Reading a minibinder's interface with the NAS-38 CUB domain

The starting design is a 94-residue minibinder that lays its fourth strand alongside a strand of its target, the CUB domain of the Caenorhabditis elegans zinc metalloproteinase NAS-38.

Target: AQCGGVIFATKEVKYITSPNYPDKFPIDTECNWIIAAPIEGRVFMEFEGDFDFLCEDTCDKAYVEVKYHSDKRLTGARYCCSLLPKNRFISFKNEMIIIMRGYRSSGAGFKAKFWSN

Starting design: MKIEDFDLEAFYEGDDFIFARLRKGDEYVILMIKVKGDPSALSQFKKYGKVPPGDKVQIIIAEFSSLEDLLEFAREEIEAYGLDFDEVLRKARQ

Predicted starting complex, target first:
Amino acid sequence: AQCGGVIFATKEVKYITSPNYPDKFPIDTECNWIIAAPIEGRVFMEFEGDFDFLCEDTCDKAYVEVKYHSDKRLTGARYCCSLLPKNRFISFKNEMIIIMRGYRSSGAGFKAKFWSN
Amino acid sequence: MKIEDFDLEAFYEGDDFIFARLRKGDEYVILMIKVKGDPSALSQFKKYGKVPPGDKVQIIIAEFSSLEDLLEFAREEIEAYGLDFDEVLRKARQ
């Protein structure tokens, strides 16, 4: 896959984006990132720039999902449609999971900055 | 998560914002819809699944293991959207 994987947060701001950002990501894109901070640190993350996913009632087909709480089995904060989320996410411990899907759909996707304390 | 398995416990609808809190046992789910643009955009979204050009929608769904965690998330999302969290929650209670 051209996206996802384990990436490391430091005090310097780094970025992840959907494939082709800010152009449309490929139909049926699936990406899974694990953002890891130092063991005693936290991951901080904010969305910026263009944001665009297929808009449906419960965001089942296209979305970006932020798993920041302790129980990674639970659905995290899942967003679709096109209004940019303004929250700052802070992970429970030193890991945050970002999941992106674009089942039979496309859009500009997302851009997020992340760092650790 | 299968949203149809959860019971609706609180619901608020304003002109450009929907908030729903659902529960199944010890699992809590929030659903929020935010609309920015034309005053009619939310009603058009509810009816047609689309908003007018230039208008934007945000749909948020999230699952929590406690009401307290859900309310903490809700406060951040509601206040970031420029609304009064306490008032939304007061109006949403059943």
């Amino acid at each position: 896959a051209q996206c996802g994987g384990v990436i490391f947060a430091t005090k310097e701001v780094k970025y992840i984006t959907s494939p082709n950002y800010p152009d449309k990501f490929p139909i049926d894109t699936e990406c899974n990132w694990i953002i890891a901070a130092p063991i005693e640190g936290r991951v901080f993350m904010e969305f910026e720039g263009d944001f665009d996913f297929l808009c449906e009632d419960t965001c089942d087909k296209a979305y970006v999902e932020v798993k920041y709480h302790s129980d990674k089995r639970l659905t995290g904060a899942r967003y679709c449609c096109s209004l940019l989320p303004k929250n700052r996410f802070i992970s429970f411990k030193n890991e945050m999971i970002i999941i992106m899907r674009g089942y039979r759909s496309s859009g500009a996707g997302f851009k997020a900055k992340f760092w650790s304390n | 998560m299968k949203i149809e398995d959860f019971d609706l416990e609180a619901f608020y609808e304003g002109d450009d914002f929907i908030f729903a809190r659902l529960r199944k046992g010890d699992e809590y789910v929030i659903l929020m819809i935010k609309v920015k643009g034309d005053p009619s955009a939310l009603s058009q979204f509810k009816k047609y699944g689309k908003v007018p050009p230039g208008d934007k929608v945000q749909i948020i769904i999230a699952e929590f293991s406690s009401l307290e965690d859900l309310l903490e998330f809700a406060r951040e999302e509601i206040e970031a959207y420029g609304l009064d969290f306490d008032e939304v929650l007061r109006k949403a209670r059943q």

Residues belong to the binder unless marked as the target's. V57, I59, I61 and E63 form backbone hydrogen bonds along the target stretch from T75 to L83. On the second helix, F73 rests against target A77, and E77 hydrogen-bonds to target Y79 and N87. All structures and outcomes here are computed, not measured. Each mutant is made from, and compared with, the best design so far, called the reference.

What effect should E63Y/F73G have on binding? It is expected to diminish it. Y63 keeps a backbone bond to target T75 but leaves target L74, G73 gives up the ring's contact with target A77, and the binder shifts. Either mutation could be responsible.

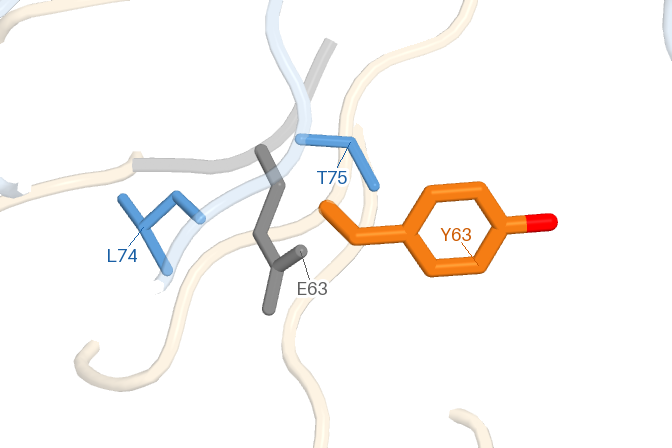
E63Y beside target L74 and T75, with the old side chain gray, the new one orange and target residues blue. Only one of the repeated predictions is pictured each time, with dashes for its possible hydrogen bonds; some don't hold up in repeat predictions, and the text doesn't count them.

Is E77L better, worse or a tie? Far worse, by prediction. Leucine still touches target N87, but cannot hydrogen-bond to it or to target Y79. This helix position seems to need a polar side chain.

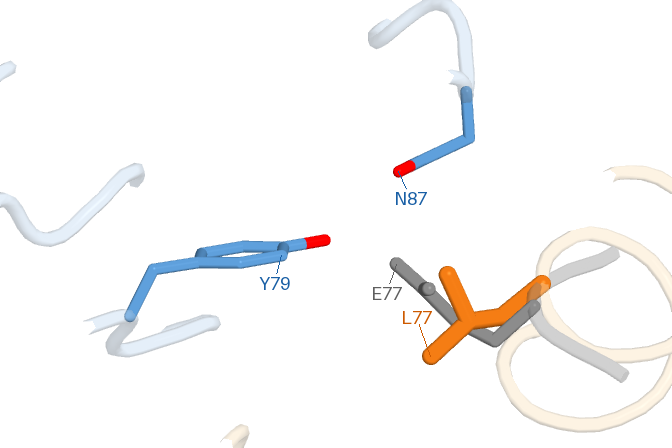
E77L beside target Y79 and N87.

How does K56E/F73W bind compared with the reference? Much more weakly, as modelled. The larger W73 adds a hydrogen bond to target Y68 and packing against target H69, while the charge reversal at strand position 56 loses target S82. The added contacts bring no net benefit, though neither mutation is isolated.

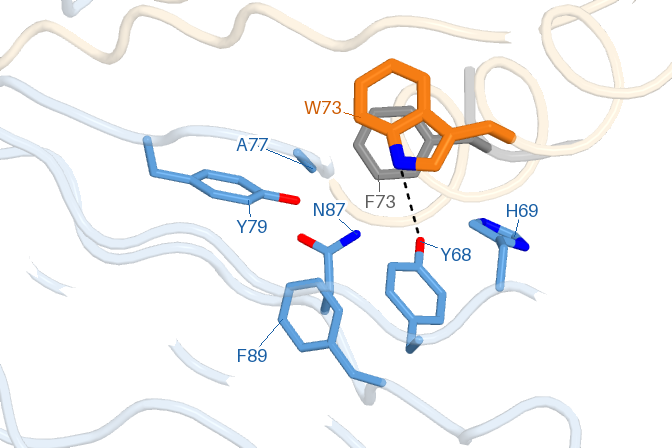
F73W among target Y68, H69, A77 and Y79.

Is F17L good or bad news for binding? Good news: predicted binding rises, and this mutant becomes the reference. Neither side chain at this second-strand position steadily touches the target, so contacts do not explain the gain.

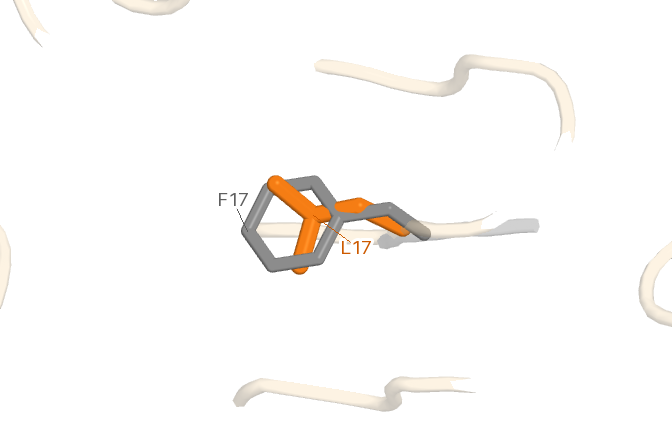
F17L, with no target residue near enough to draw.

Does I59V strengthen or weaken the complex? It is predicted to do neither. Valine, also branched and suited to strands, keeps the backbone pairing with target C80 and the packing against target D57, C59, C80 and C81. Isoleucine's extra carbon appears dispensable, though the reference keeps it.

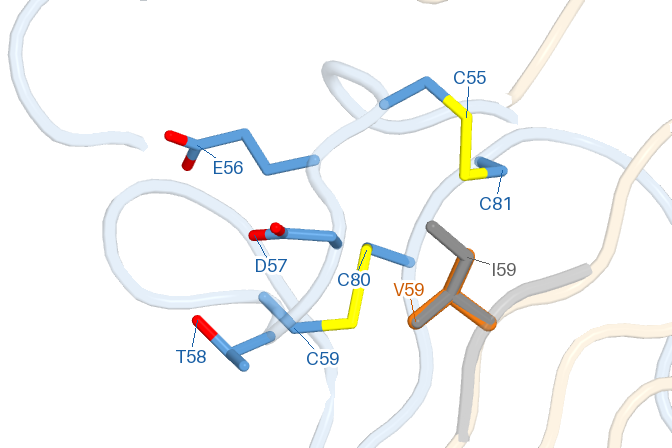
I59V among target D57, C59, C80 and C81.

Does F45L/E76Q/E77R/A80S hold more or less affinity than the reference? Far less, as computed. L45, on the first helix, lets go of target C55, and R77 loses the hydrogen bonds to target Y79 and N87. Positions 76 and 80 only graze the target beforehand. The resemblance to E77L makes position 77 a plausible contributor.

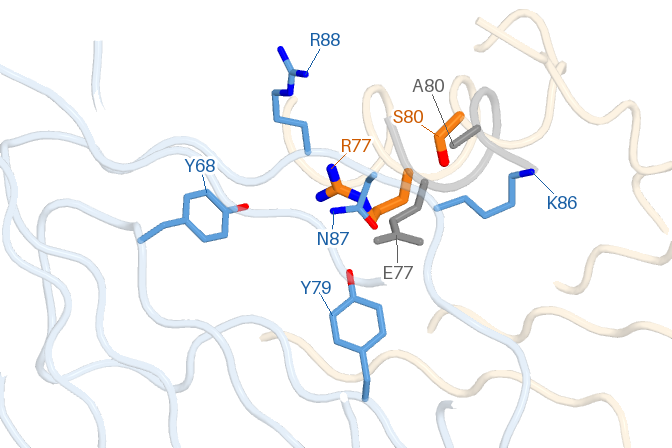
E77R and A80S near target Y79, K86 and N87.

What is the expected effect of Q58Y/E77L? Binding is expected to fall sharply, and no reliable bound arrangement emerges. Q58 ordinarily hydrogen-bonds to the backbone of target L83, but E77L is already damaging alone, so tyrosine's share is unknown.

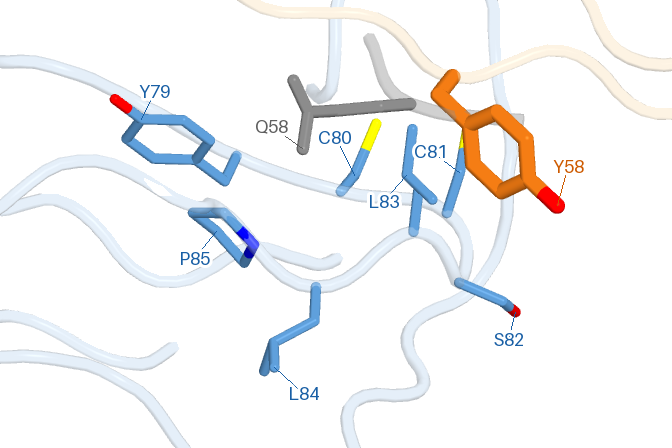
Q58Y near target Y79, L83 and P85.

Does K56L/Q58L/F73M/Y81I rate as better, worse or tied? Far worse in the prediction, which cannot place the binder with confidence. The replaced residues lie against target Y79, S82 and L83 or, for F73, target Y68 and A77. Making them all aliphatic fails as a package, without implicating any one mutation.

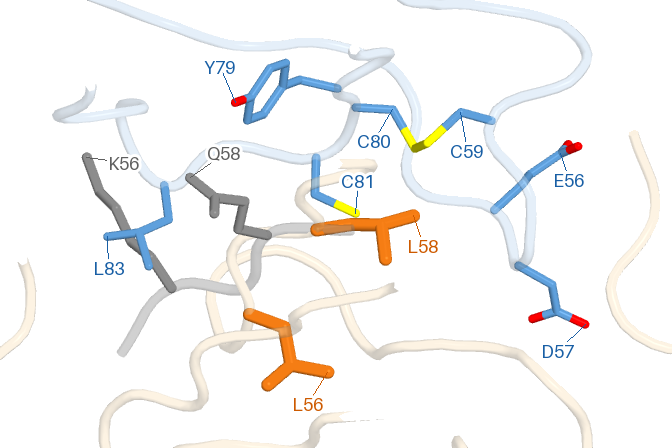
Q58L and K56L, laid onto the reference's pose, near target Y79, C81 and L83.

How does E63D bind relative to the reference? More weakly, as modelled. The shorter acid stays against target L74 and T75 and adds hydrogen bonds, but its backbone pairing moves from target T75 to target G76. Glutamate's reach may give this end of the strand a better alignment.

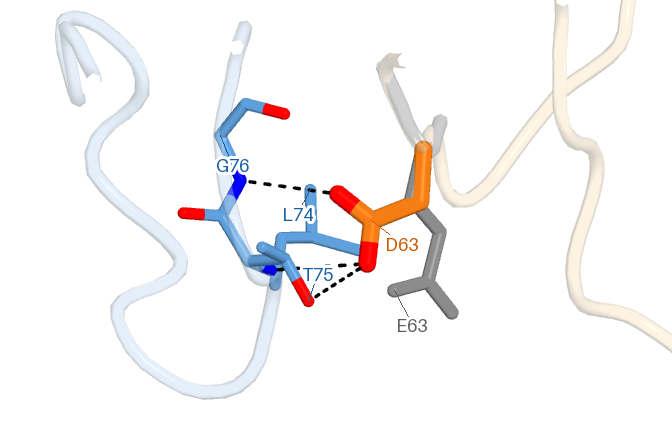
E63D beside target L74, T75 and G76.

What news does L22F/K36P/I59P/I61D bring? Bad news: predicted binding suffers greatly, with no dependable placement. Proline at 59 lacks the amide hydrogen for pairing with target C80, and D61 puts a charge where isoleucine lay against target T58 and R78. P36 may also distort the third strand, while position 22 has no steady target contact to lose.

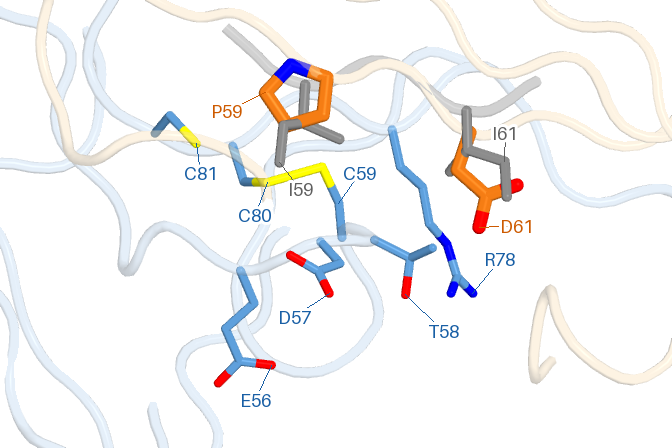
I59P and I61D near target T58, R78 and C80.

Does K36V/K56M/F73I/E76Q strengthen or weaken the complex? It greatly weakens the computed complex. V36 still meets target L83 and Q76 still brushes target N87. However, M56 leaves target S82 and only skims target L83, while I73 keeps target Y68 but loses target A77. Thinner packing at these sites may explain the drop.

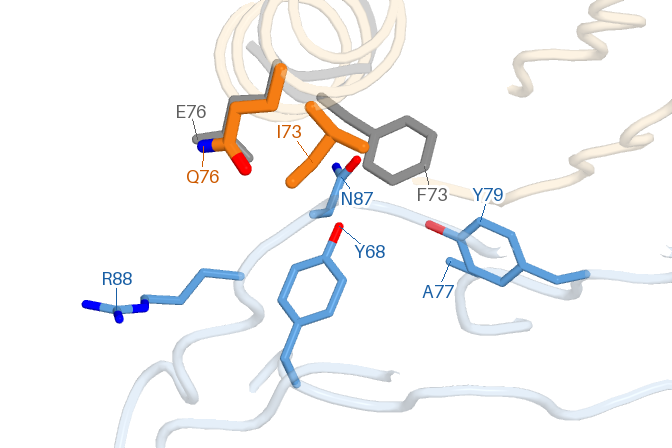
F73I and E76Q near target Y68, A77 and N87.

How much of the reference's affinity does K56H/V57A/Q58Y/E76Y retain? Its predicted affinity is much lower. H56 and A57 surrender packing around target C55, C81 and S82, and Y58 loses glutamine's bond to the backbone of target L83. Y76 settles against target N87 and R88, apparently without compensating for the loosened strand.

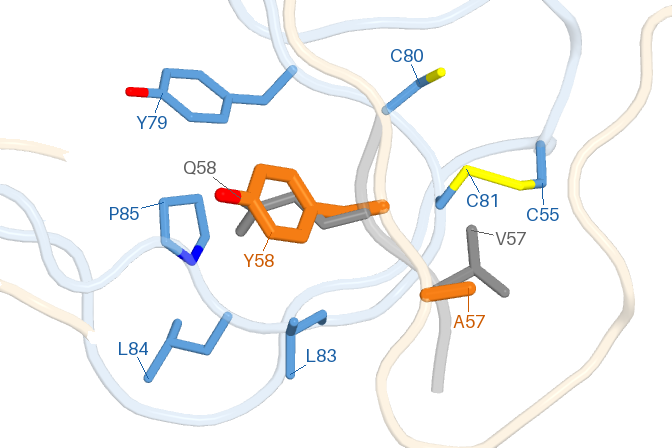
Q58Y and V57A near target C55, Y79, C81 and L83.

Is M1T/I59Q better, worse or a tie? A predicted tie, so neither mutation is kept. At the chain's start, T1 trades packing for a hydrogen bond with target T75. Q59 loses some packing, but bonds to the backbone of target T58 and stays paired with target C80. A neutral polar residue seems tolerable here.

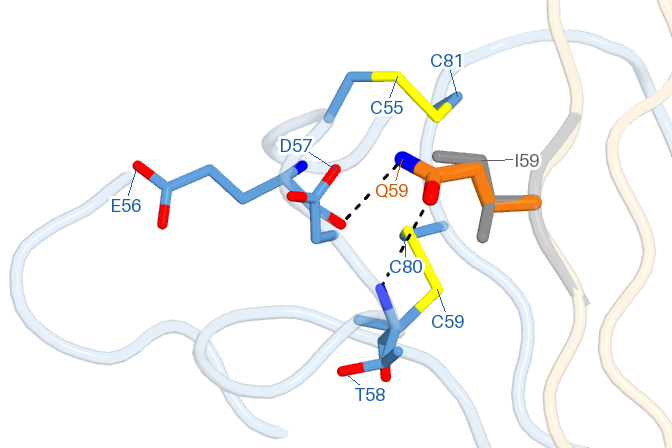
I59Q among target T58, C59, C80 and C81.

How does L31R/Q58L/I59V/Y81F bind compared with the reference? More tightly, as modelled, and all four mutations are carried forward. R31 reaches from the third strand to form a salt bridge with target D57 and a hydrogen bond to its backbone. L58 gives up a hydrogen bond but fits against target Y79, L83 and now P85, a largely nonpolar patch. V59 preserves the strand pairing, and F81, like the tyrosine, only brushes target L83. Since I59V alone ties, the charge pair and nonpolar fit are plausible causes, though neither is tested separately.

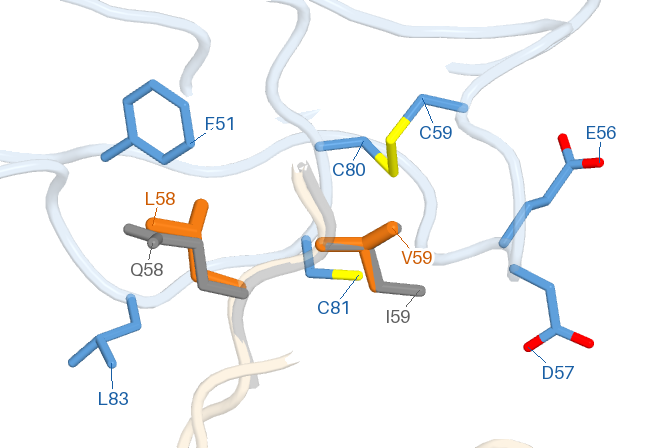
I59V and Q58L near target D57, C59, C80 and L83.

Is F73E good or bad news? Very bad: predicted binding drops steeply, and the binder has no trustworthy placement. A charge replaces the ring that rests on target A77, suggesting that this site needs hydrophobic bulk, for the interface or for the binder's own fold.

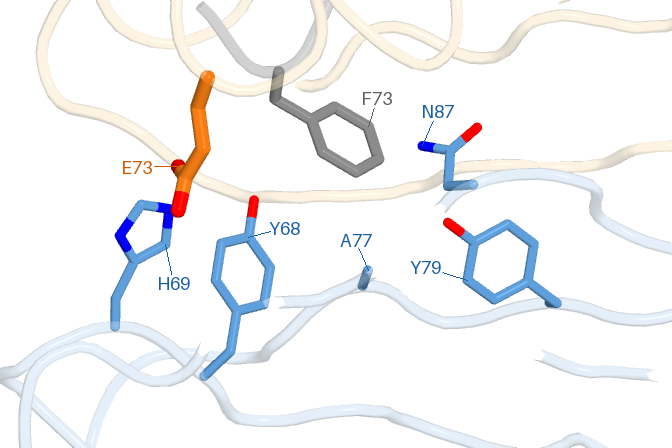
F73E, laid onto the reference's pose, near target Y68, A77 and Y79.

Does I3M/F45D/L58F/I61S strengthen or weaken the complex? It is predicted to weaken it severely. F58 keeps leucine's partners and M3 gains packing on target T58, but D45 leaves target C55, and S61 retains only its backbone pairing with target R78. The R31 salt bridge also disappears. Lost hydrophobic contact at 45 and 61 may contribute.

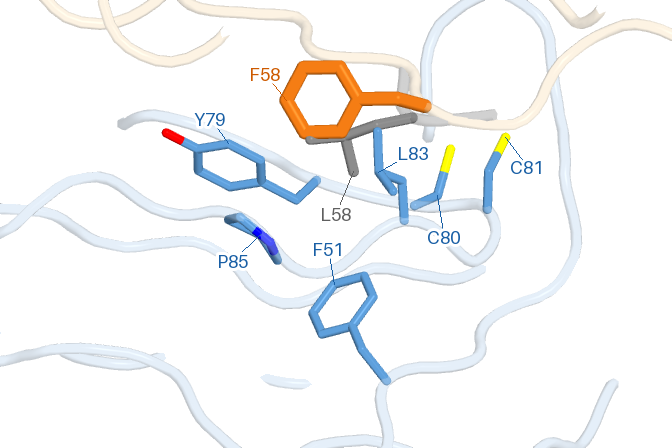
L58F among target Y79, L83 and P85.

What effect should E27R/E77N have? It is expected to enhance binding, and this mutant becomes the reference. Position 27, on the third strand, has no steady target contact before or after. N77 stops hydrogen-bonding to target N87 but, unlike leucine or arginine, keeps the bond to target Y79, which may be the one that matters. That accounts for tolerance, but the contacts do not clearly explain the gain.

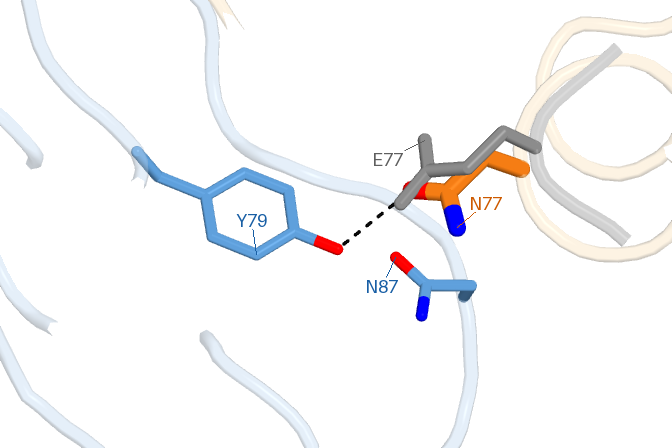
E77N beside target Y79 and N87.

Does V59D hold more or less affinity than the reference? Far less, by prediction. Aspartate touches only target C59, the pairing with target C80 breaks, and the binder shifts. Since glutamine is tolerated here, the likely trouble is a negative charge among the target's cysteines and near target D57, perhaps compounded by aspartate's poor fit to strands.

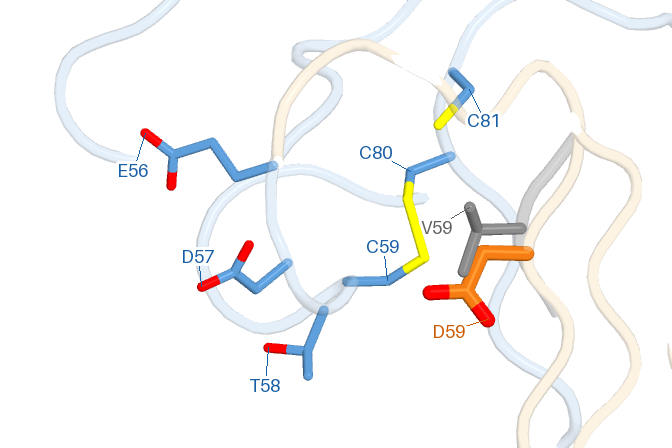
V59D among target D57, C59, C80 and C81.

The best design overall is F17L/E27R/L31R/Q58L/I59V/E77N/Y81F. It has a confidently modelled interface and is predicted to bind far better than the start.

Final design: MKIEDFDLEAFYEGDDLIFARLRKGDRYVIRMIKVKGDPSALSQFKKYGKVPPGDKVLVIIAEFSSLEDLLEFARENIEAFGLDFDEVLRKARQ

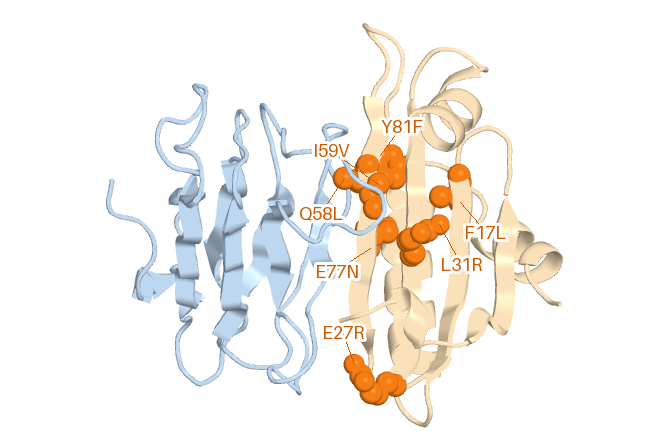
The final complex, with the target pale blue, the binder pale orange and side chains that differ from the start as orange spheres.

The predictions favor a binder whose strand, from position 57 to 63, pairs with the target backbone between T75 and L83. Along it, they favor valine at 57, leucine at 58 against target Y79, L83 and P85, an uncharged residue at 59, isoleucine at 61, and glutamate over aspartate at 63. Around it, they favor phenylalanine at 73, a hydrogen-bonding partner for target Y79 at 77, phenylalanine at 45 against target C55, and arginine at 31 facing target D57. The preferences at 31, 45, 57, 58 and 61 rest only on combined mutations.

They disfavor acids at 59 or 73, leucine at 77 and, less certainly, proline in the pairing strand or replacement of K56. Extra contacts alone do not ensure better predicted binding, and a position away from the interface, such as 17, can still matter.